The binder, a nanobody, covers a patch of β-strands and an adjoining loop on a T9SS C-terminal target domain-containing protein from Ignavibacteriales. All structures and binding effects described here are computational predictions, not measurements.

Target: MRMDGNIMSIWTALIDDSQLATGIEQEQHVPSEFRLYQNYPNPFNPETTISYDLKEPAHIQLKVYNVLGLEIATLVDESKQPGNYKVTVNARHLERSREMASGVYVYRLTTGKSEAVCKMVYLK

Starting nanobody: QVQLVESGGGLVRTGGSLRLSCAASGSDVSIILAKWYRQAPGLQREWIATIMSNRLATYASSVEGRFTGSRENEETVYLYLNNLEPEDTAVYYCEVLLIDGTDFYWGQGTQVTVSS

Backbone model:
């Protein structure tokens, strides 16, 4: 408990008169819940970062919509392992040829079993 | 101050239909998105639908094909319940995200009872 990770690195390199302990812990890389975080910065111009956690393997979709429900972009559409993830959104470089207008947008993370939604504000 | 009111519940026979309404009132209200949930006695609350527009709605598998969400305007969202079964008996809740707000708003629920 009082030993920290730096000591573990040094300890592994030096010696041990007992079994070497590997400090790989499973929970380090597996979140306890499915979660979609508020983007940062918010409001943003022109870039923001969206973070999310997956607690189990899933095919996920992360999409951006305007307030009328029109899909603006698909940011992620692939199978992923459990973990913490980030994706950067740049309002000027989305799939559509035109730049996003200032306003409120919604981003939505879905799996086969779960859904999470947040809103973000673009101010150019 | 924002108020959210669900309505349209009632008693209906198996195979019947109802239209639930979720209406926000207050200064400068505009619904971006509405989520519908239901809770039967003794059970956990169950997500059943998310509606952003008449063309962008998603449904839980238990209700897909029978329930349809729509928006009439920026302040009102409907949920049409068709081909109702006794297992659909529950209190139905609407949760909305408003354009000005940072949090979701909830109503007090509307009871749907389906008799055999």
């Amino acid at each position: 408990m009082r030993m920290d990770g730096n000591i573990m690195s040094i300890w592994t390199a030096l010696i041990d008169d007992s079994q070497l302990a590997t400090g790989i812990e499973q929970e380090q890389h597996v979140p306890s819940e499915f979660r979609l975080y508020q983007n940062y910065p918010n409001p943003f111009n022109p870039e923001t970062t969206i973070s999310y956690d997956l607690k189990e393997p899933a095919h996920i979709q992360l999409k951006v919509y305007n307030v009328l429900g029109l899909e603006i972009a698909t940011l992620v559409d692939e199978s992923k392992q459990p973990g913490n993830y980030k994706v950067t959104v740049n309002a000027r470089h989305l799939e559509r040829s035109r730049e996003m207008a200032s306003g409120v947008y919604v981003y939505r993370l879905t799996t086969g079993k779960s859904e999470a939604v947040c809103k973000m504000v673009y101010l150019k | 101050q924002v108020q959210l009111v669900e309505s349209g519940g009632g008693l209906v026979r198996t195979g019947g239909s109802l239209r639930l309404s979720c209406a926000a009132s207050g200064s400068d209200v505009s619904i971006i998105l509405a989520k519908w949930y239901r809770q039967a006695p003794g059970l956990q609350r169950e997500w059943i639908a998310t509606i952003m527009s008449n063309r962008l709605a998603t449904y839980a598998s238990s209700v897909e094909g029978r329930f349809t969400g729509s928006r009439e305007n920026e302040e009102t969202v409907y949920l049409y319940l068709n081909n109702l079964e006794p297992e659909d008996t529950a209190v139905y809740y609407c949760e909305v995200l408003l354009i000005d707000g940072t949090d979701f708003y909830w109503g007090q629920g509307t009871q749907v009872t389906v008799s055999s």

Numbering is sequential along each chain and follows no antibody scheme. The target's strands present Tyr65, Val104, Val106 and Val117 alongside the charged Arg108, Glu115 and Lys119, and its loop runs from Asn66 to Leu70. Every replacement is made in the nanobody, on the best design so far, called the reference.

## Mutant 1: L56Y and T58V

With L56Y and T58V in CDR2, the modelled interaction gets weaker. In the reference, Leu56 rests against target Tyr65 and Thr58 hydrogen-bonds to target Arg108. The mutant cannot be placed reliably. Valine lacks the hydroxyl for that bond and tyrosine needs more room than leucine, so either could be responsible.

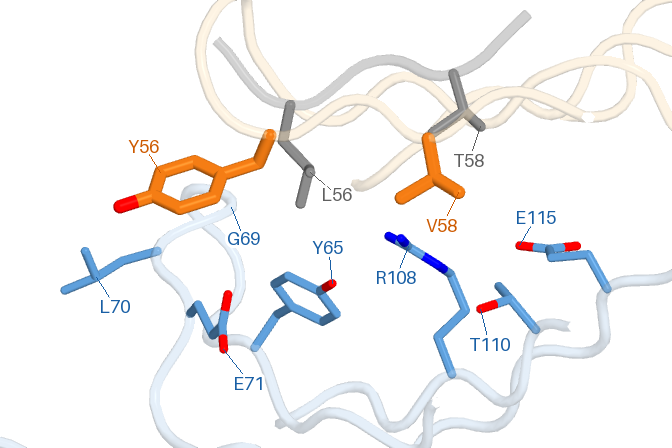
L56Y and T58V near target Tyr65 and Arg108, with old side chains gray, new ones orange and target residues blue. Dashes in these pictures mark polar contacts in a single prediction; some don't hold up in repeat predictions, and the text doesn't count them.

## Mutant 2: S53L and I99V

Pairing S53L in CDR2 with I99V in CDR3 makes binding less likely, by the model. Ser53 only grazes target Leu68 and Gly69, while Ile99 makes a backbone hydrogen bond to target Lys119. No dependable complex emerges. Valine retains the backbone groups, so crowding by Leu53 is a plausible but untested cause.

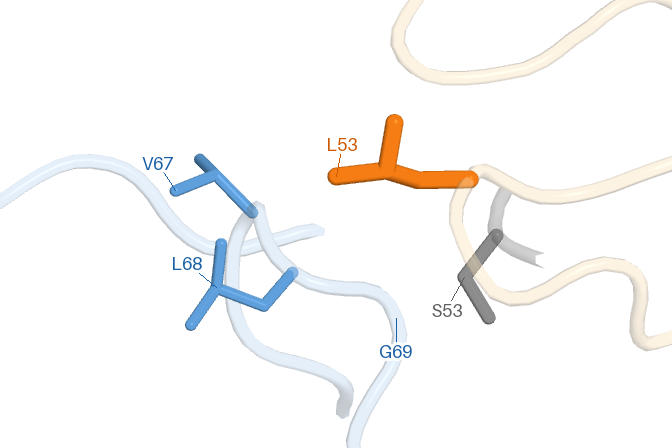
S53L beside target Val67, Leu68 and Gly69.

## Mutant 3: D28G and S53G

D28G in CDR1 and S53G together strengthen the modelled interaction. Position 28 has no lasting target contact before or after, and the light touch at 53 shifts to target Val67 and Leu68. Nearby, binder Met52 gains contact with Val67, and binder Arg55 with Leu68 and Gly69. Glycine may let CDR2 settle closer to the target loop, although the two replacements are not separated. Both enter the reference.

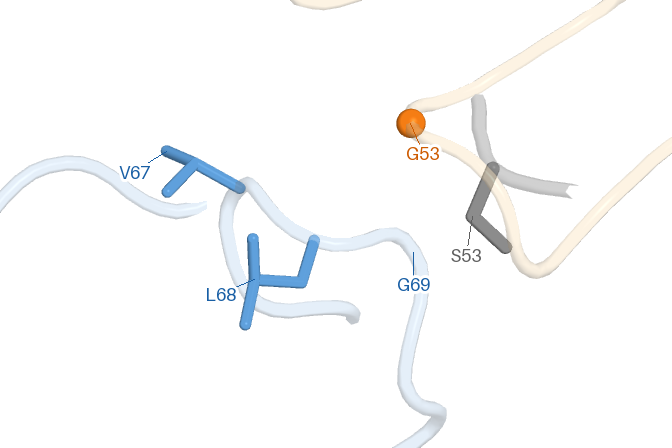
S53G next to target Val67, Leu68 and Gly69.

## Mutant 4: L56P and G101S

The combination of L56P and G101S is much less likely to bind, by the model. Leu56 lies against target Tyr65, and Gly101 in CDR3 bonds to target Lys119 through its backbone. The mutant's position on the target is uncertain. Proline could distort CDR2, but a contribution from serine cannot be excluded.

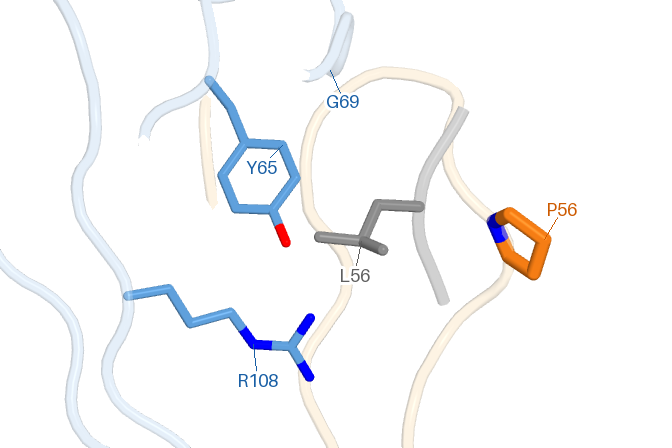
L56P with target Tyr65, Gly69 and Arg108.

## Mutant 5: L97Y

L97Y in CDR3 leaves the modelled interaction about as strong as before. Leucine leans on target Lys119, whereas tyrosine contacts target Val117. One packing contact seems to substitute for the other, and the reference keeps Leu97.

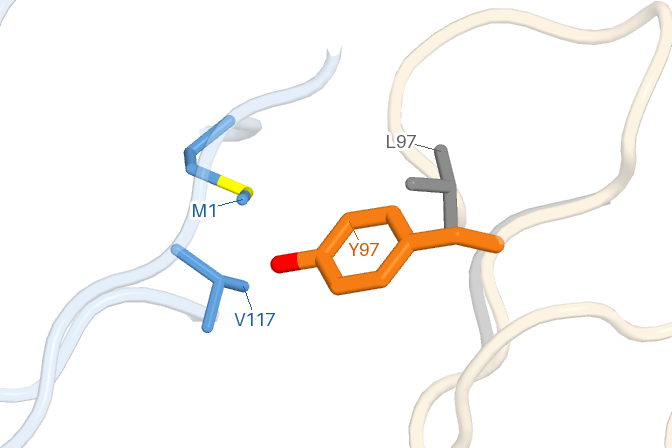
L97Y near target Met1 and Val117, with the old binder laid onto the new pose.

## Mutant 6: L56E and I99R

After L56E and I99R, the modelled interaction is far weaker. In the reference, Leu56 meets target Tyr65, and Ile99 now only brushes target Val104 and Lys119. The mutant has no well-defined binding mode. Both replacements put charge in place of hydrocarbon, and Arg99 might repel Lys119, but their effects cannot be told apart.

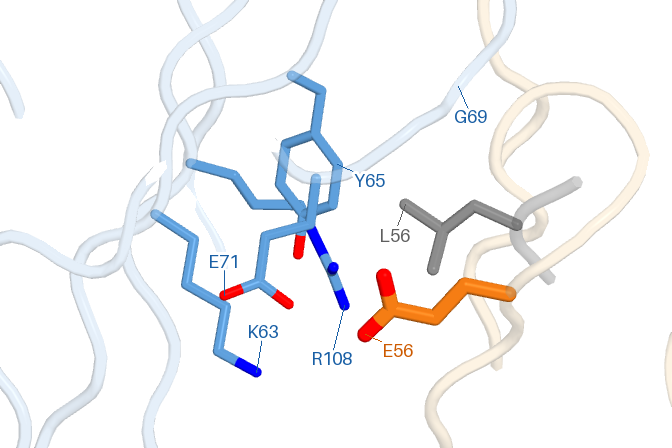
L56E among target Lys63, Tyr65, Glu71 and Arg108.

## Mutant 7: G53P

G53P sharply lowers the likelihood of binding, by the model. Gly53 makes only glancing contact with target Val67 and Leu68, yet with proline the complex becomes uncertain. The ring adds bulk and restricts the backbone, which probably keeps CDR2 from fitting the target loop.

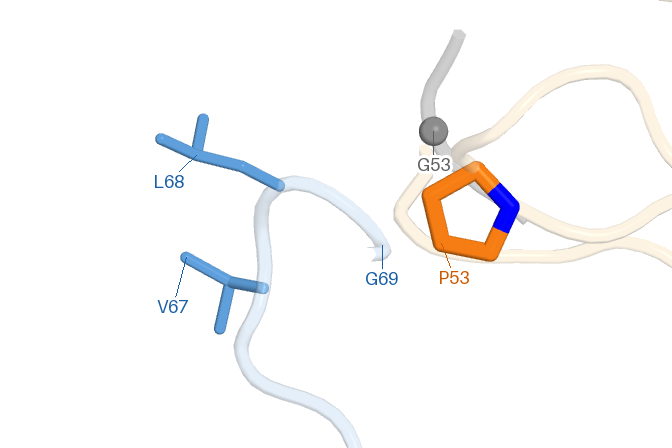
G53P alongside target Val67, Leu68 and Gly69.

## Mutant 8: I32F

For I32F in CDR1, the modelled interaction weakens. Ile32 sits against target Val67, and the phenylalanine mutant finds no reliable placement. Both residues are hydrophobic, which suggests that the rigid aromatic ring is too large or the wrong shape.

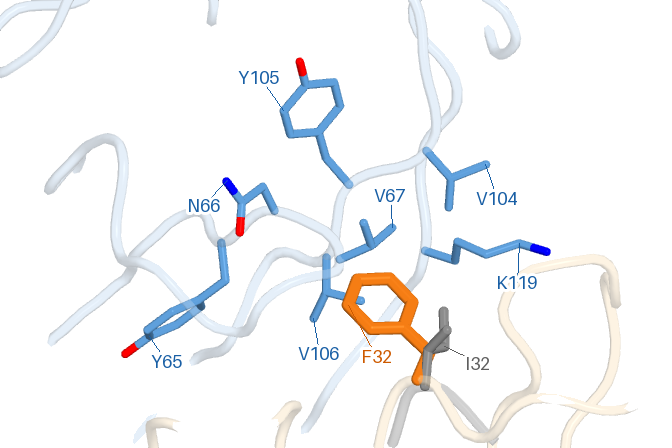
I32F with target Val67, Val104, Val106 and Lys119.

## Mutant 9: L98I

L98I in CDR3 is about as likely to bind as the reference, by the model. Either residue hydrogen-bonds to target Lys119 through the backbone, which may explain the tolerance. Binder Leu56 gains a contact with target Arg108 without evident benefit, and Leu98 stays.

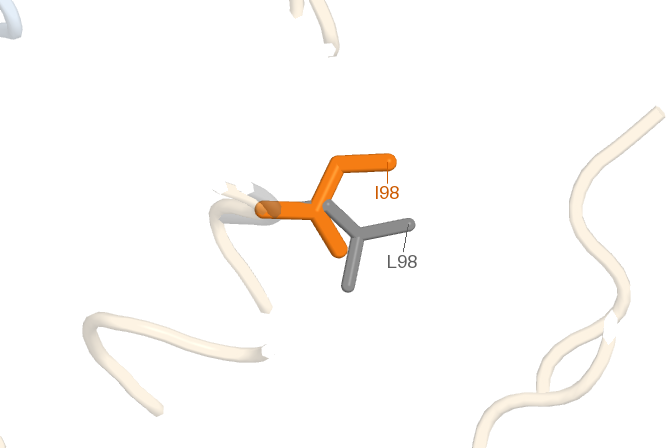
L98I, with no target residue close enough to be drawn.

## Mutant 10: I32V and G53D

Together, I32V and G53D greatly weaken the modelled interaction. Ile32 contacts target Val67, and Gly53 skims Val67 and Leu68; the mutant's contacts cannot be assigned. Valine shortens a hydrophobic side chain and aspartate brings charge to a nonpolar loop, so either or both may be at fault.

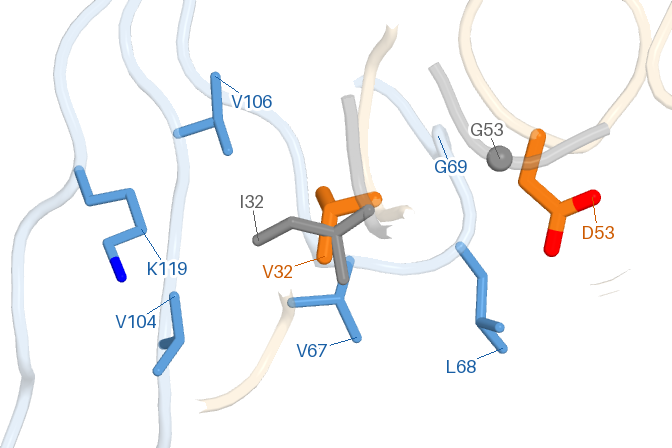
I32V and G53D near target Val67, Leu68, Val104 and Val106.

## Mutant 11: L97Q

With L97Q, binding becomes much less likely, by the model. Leu97 lies against target Lys119, and no trustworthy complex forms with glutamine. Since tyrosine is tolerated, this position appears to need substantial nonpolar surface, which an amide side chain supplies poorly.

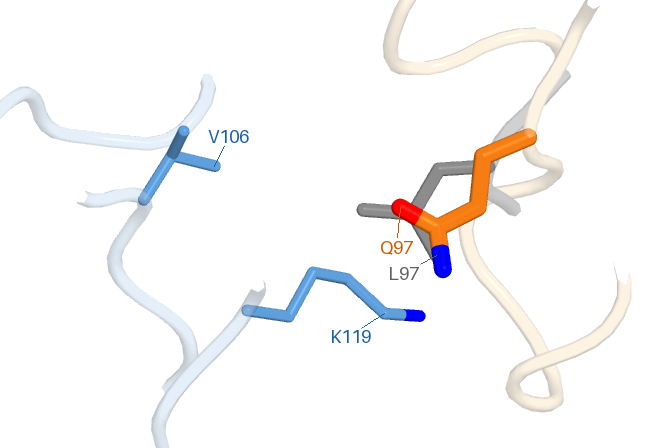
L97Q beside target Val106 and Lys119.

## Mutant 12: G101E

G101E makes no appreciable difference to the modelled interaction. Glutamate keeps glycine's backbone hydrogen bond to target Lys119 and forms no salt bridge with it, so the side chain seems to add little. It is not adopted.

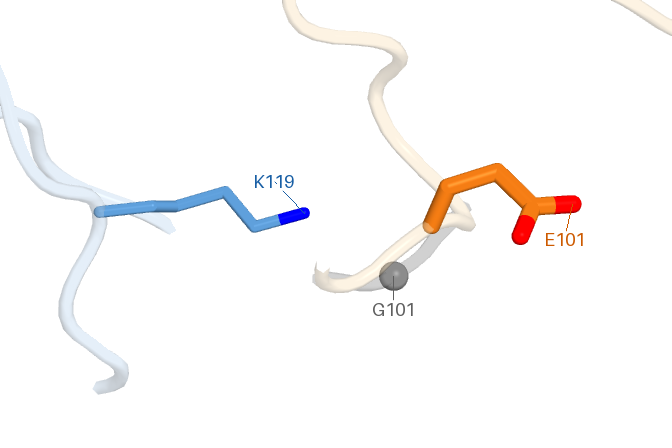
G101E next to target Lys119.

## Mutant 13: K35N

K35N in CDR1 leaves binding about equally likely, by the model. Lys35 forms a salt bridge with target Glu115, which asparagine scarcely reaches. Binder Trp47 and Thr50 also lose their hydrogen bonds to Glu115, and Thr50 its packing there. The contacts do not explain why these losses cost so little. Lys35 is retained.

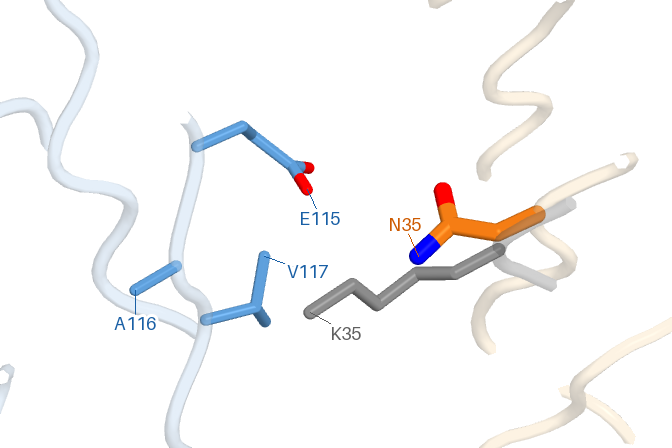
K35N with target Glu115, Ala116 and Val117.

## Mutant 14: M52I

M52I in CDR2 yields a stronger modelled interaction. Methionine contacts target Tyr65, Val67, Gly69 and Val106, while isoleucine keeps only Tyr65 and Gly69. However, binder Ile32 now reaches target Lys119, and binder Leu56 reaches Gly69. The more compact, branched side chain may let these neighbours seat better. Ile52 is carried forward.

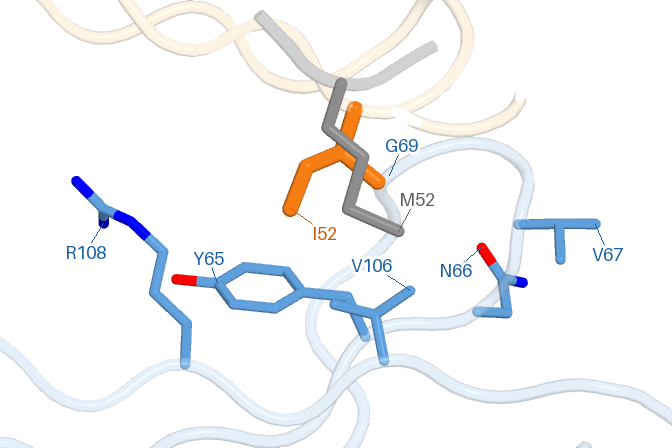
M52I among target Tyr65, Val67, Gly69 and Val106.

## Mutant 15: I32D

Under I32D, the modelled interaction becomes much weaker. Ile32 touches target Val67 and Lys119, and the aspartate mutant cannot be positioned with confidence. Burying a carboxylate among the target's valines probably costs more than any attraction to Lys119 returns.

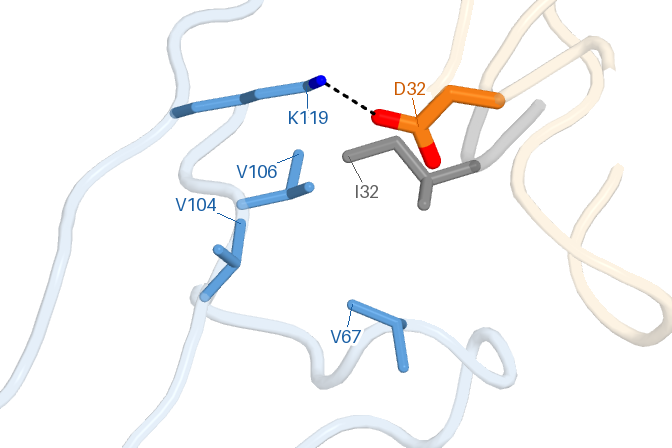
I32D facing target Val67, Val104, Val106 and Lys119.

## Mutant 16: I32L and G101R

The mutant carrying I32L and G101R is more likely to bind, by the model. Leu32 preserves isoleucine's contacts with target Val67 and Lys119 and adds Val104 and Val106. Arg101 makes the same backbone bond to Lys119 as glycine. The contacts suggest that leucine fits this hydrophobic patch better, though neither replacement is tested alone. Both join the reference.

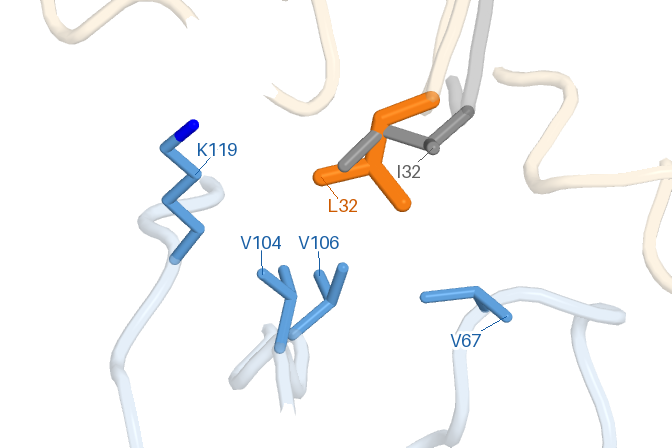
I32L with target Val67, Val104, Val106 and Lys119.

## Mutant 17: K35M

K35M weakens the modelled interaction severely. Lys35 pairs with target Glu115 and rests on Val117, whereas the methionine mutant has no reliable placement. Losing the salt bridge is not a sufficient explanation, because asparagine is tolerated in an earlier reference. A polar group may be needed beside Glu115.

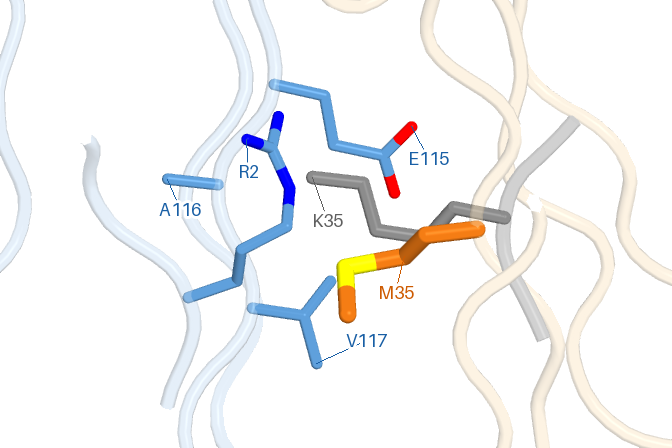
K35M near target Arg2, Glu115 and Val117.

## Mutant 18: T50I

With T50I in CDR2, the modelled interaction grows stronger. Threonine hydrogen-bonds to target Glu115 and lies against it; isoleucine instead contacts target Arg108 and Val117. Binder Thr58 stops packing against Arg108, and binder Phe104 leaves Val117. Hydrophobic contact with the valine and the arginine's aliphatic stem apparently outweighs these losses. Ile50 is kept.

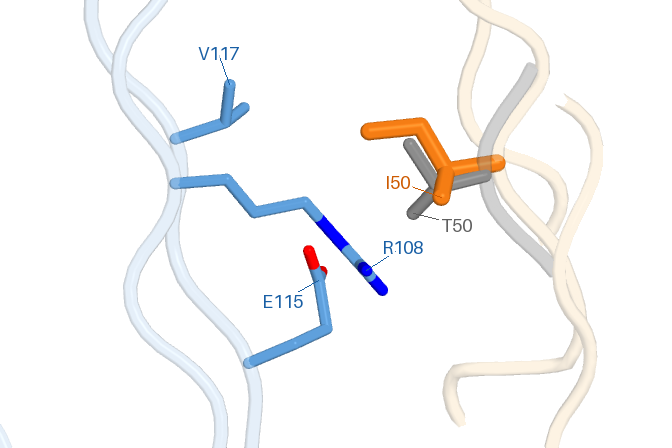
T50I beside target Arg108, Glu115 and Val117.

## The resulting design

Mutant 18 is the best design overall, carrying D28G, I32L, T50I, M52I, S53G and G101R. By the model, it is far more likely to bind than the starting nanobody, and its interface is predicted with confidence.

Final nanobody: QVQLVESGGGLVRTGGSLRLSCAASGSGVSILLAKWYRQAPGLQREWIAIIIGNRLATYASSVEGRFTGSRENEETVYLYLNNLEPEDTAVYYCEVLLIDRTDFYWGQGTQVTVSS

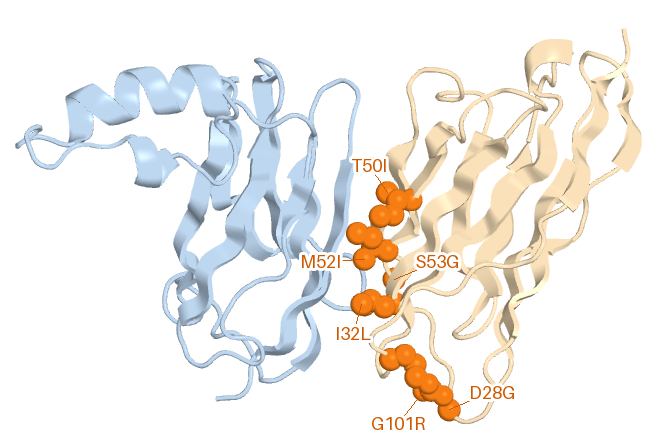
The whole final complex, with the target pale blue, the binder pale orange and side chains that differ from the start as orange spheres.

## What the predictions favor

The predictions favor medium-sized aliphatic side chains over the target's valines and Tyr65. Binder Leu32 covers Val67, Val104 and Val106, Leu33 meets Val106 and Val117, Ile50 spans Arg108 and Val117, and Ile52 and Leu56 lie on Tyr65 and Gly69. Position 97 accepts leucine or tyrosine. Glycine appears to suit position 53, beside the backbone-to-backbone hydrogen bonds from binder Asn54 and Arg55 to target Leu68.

Polar contacts complete the interface. Binder Lys35 and Trp47 engage target Glu115, with asparagine also tolerated at 35, and binder Thr58 bonds to target Arg108. The backbones of binder residues 98, 99 and 101 hold target Lys119, with some freedom of side chain at 98 and 101.

The predictions disfavor phenylalanine or aspartate at 32, methionine at 35, proline at 53 and glutamine at 97. Leucine or aspartate at 53 and tyrosine, proline or glutamate at 56 also warrant caution, although each appears only alongside a second replacement.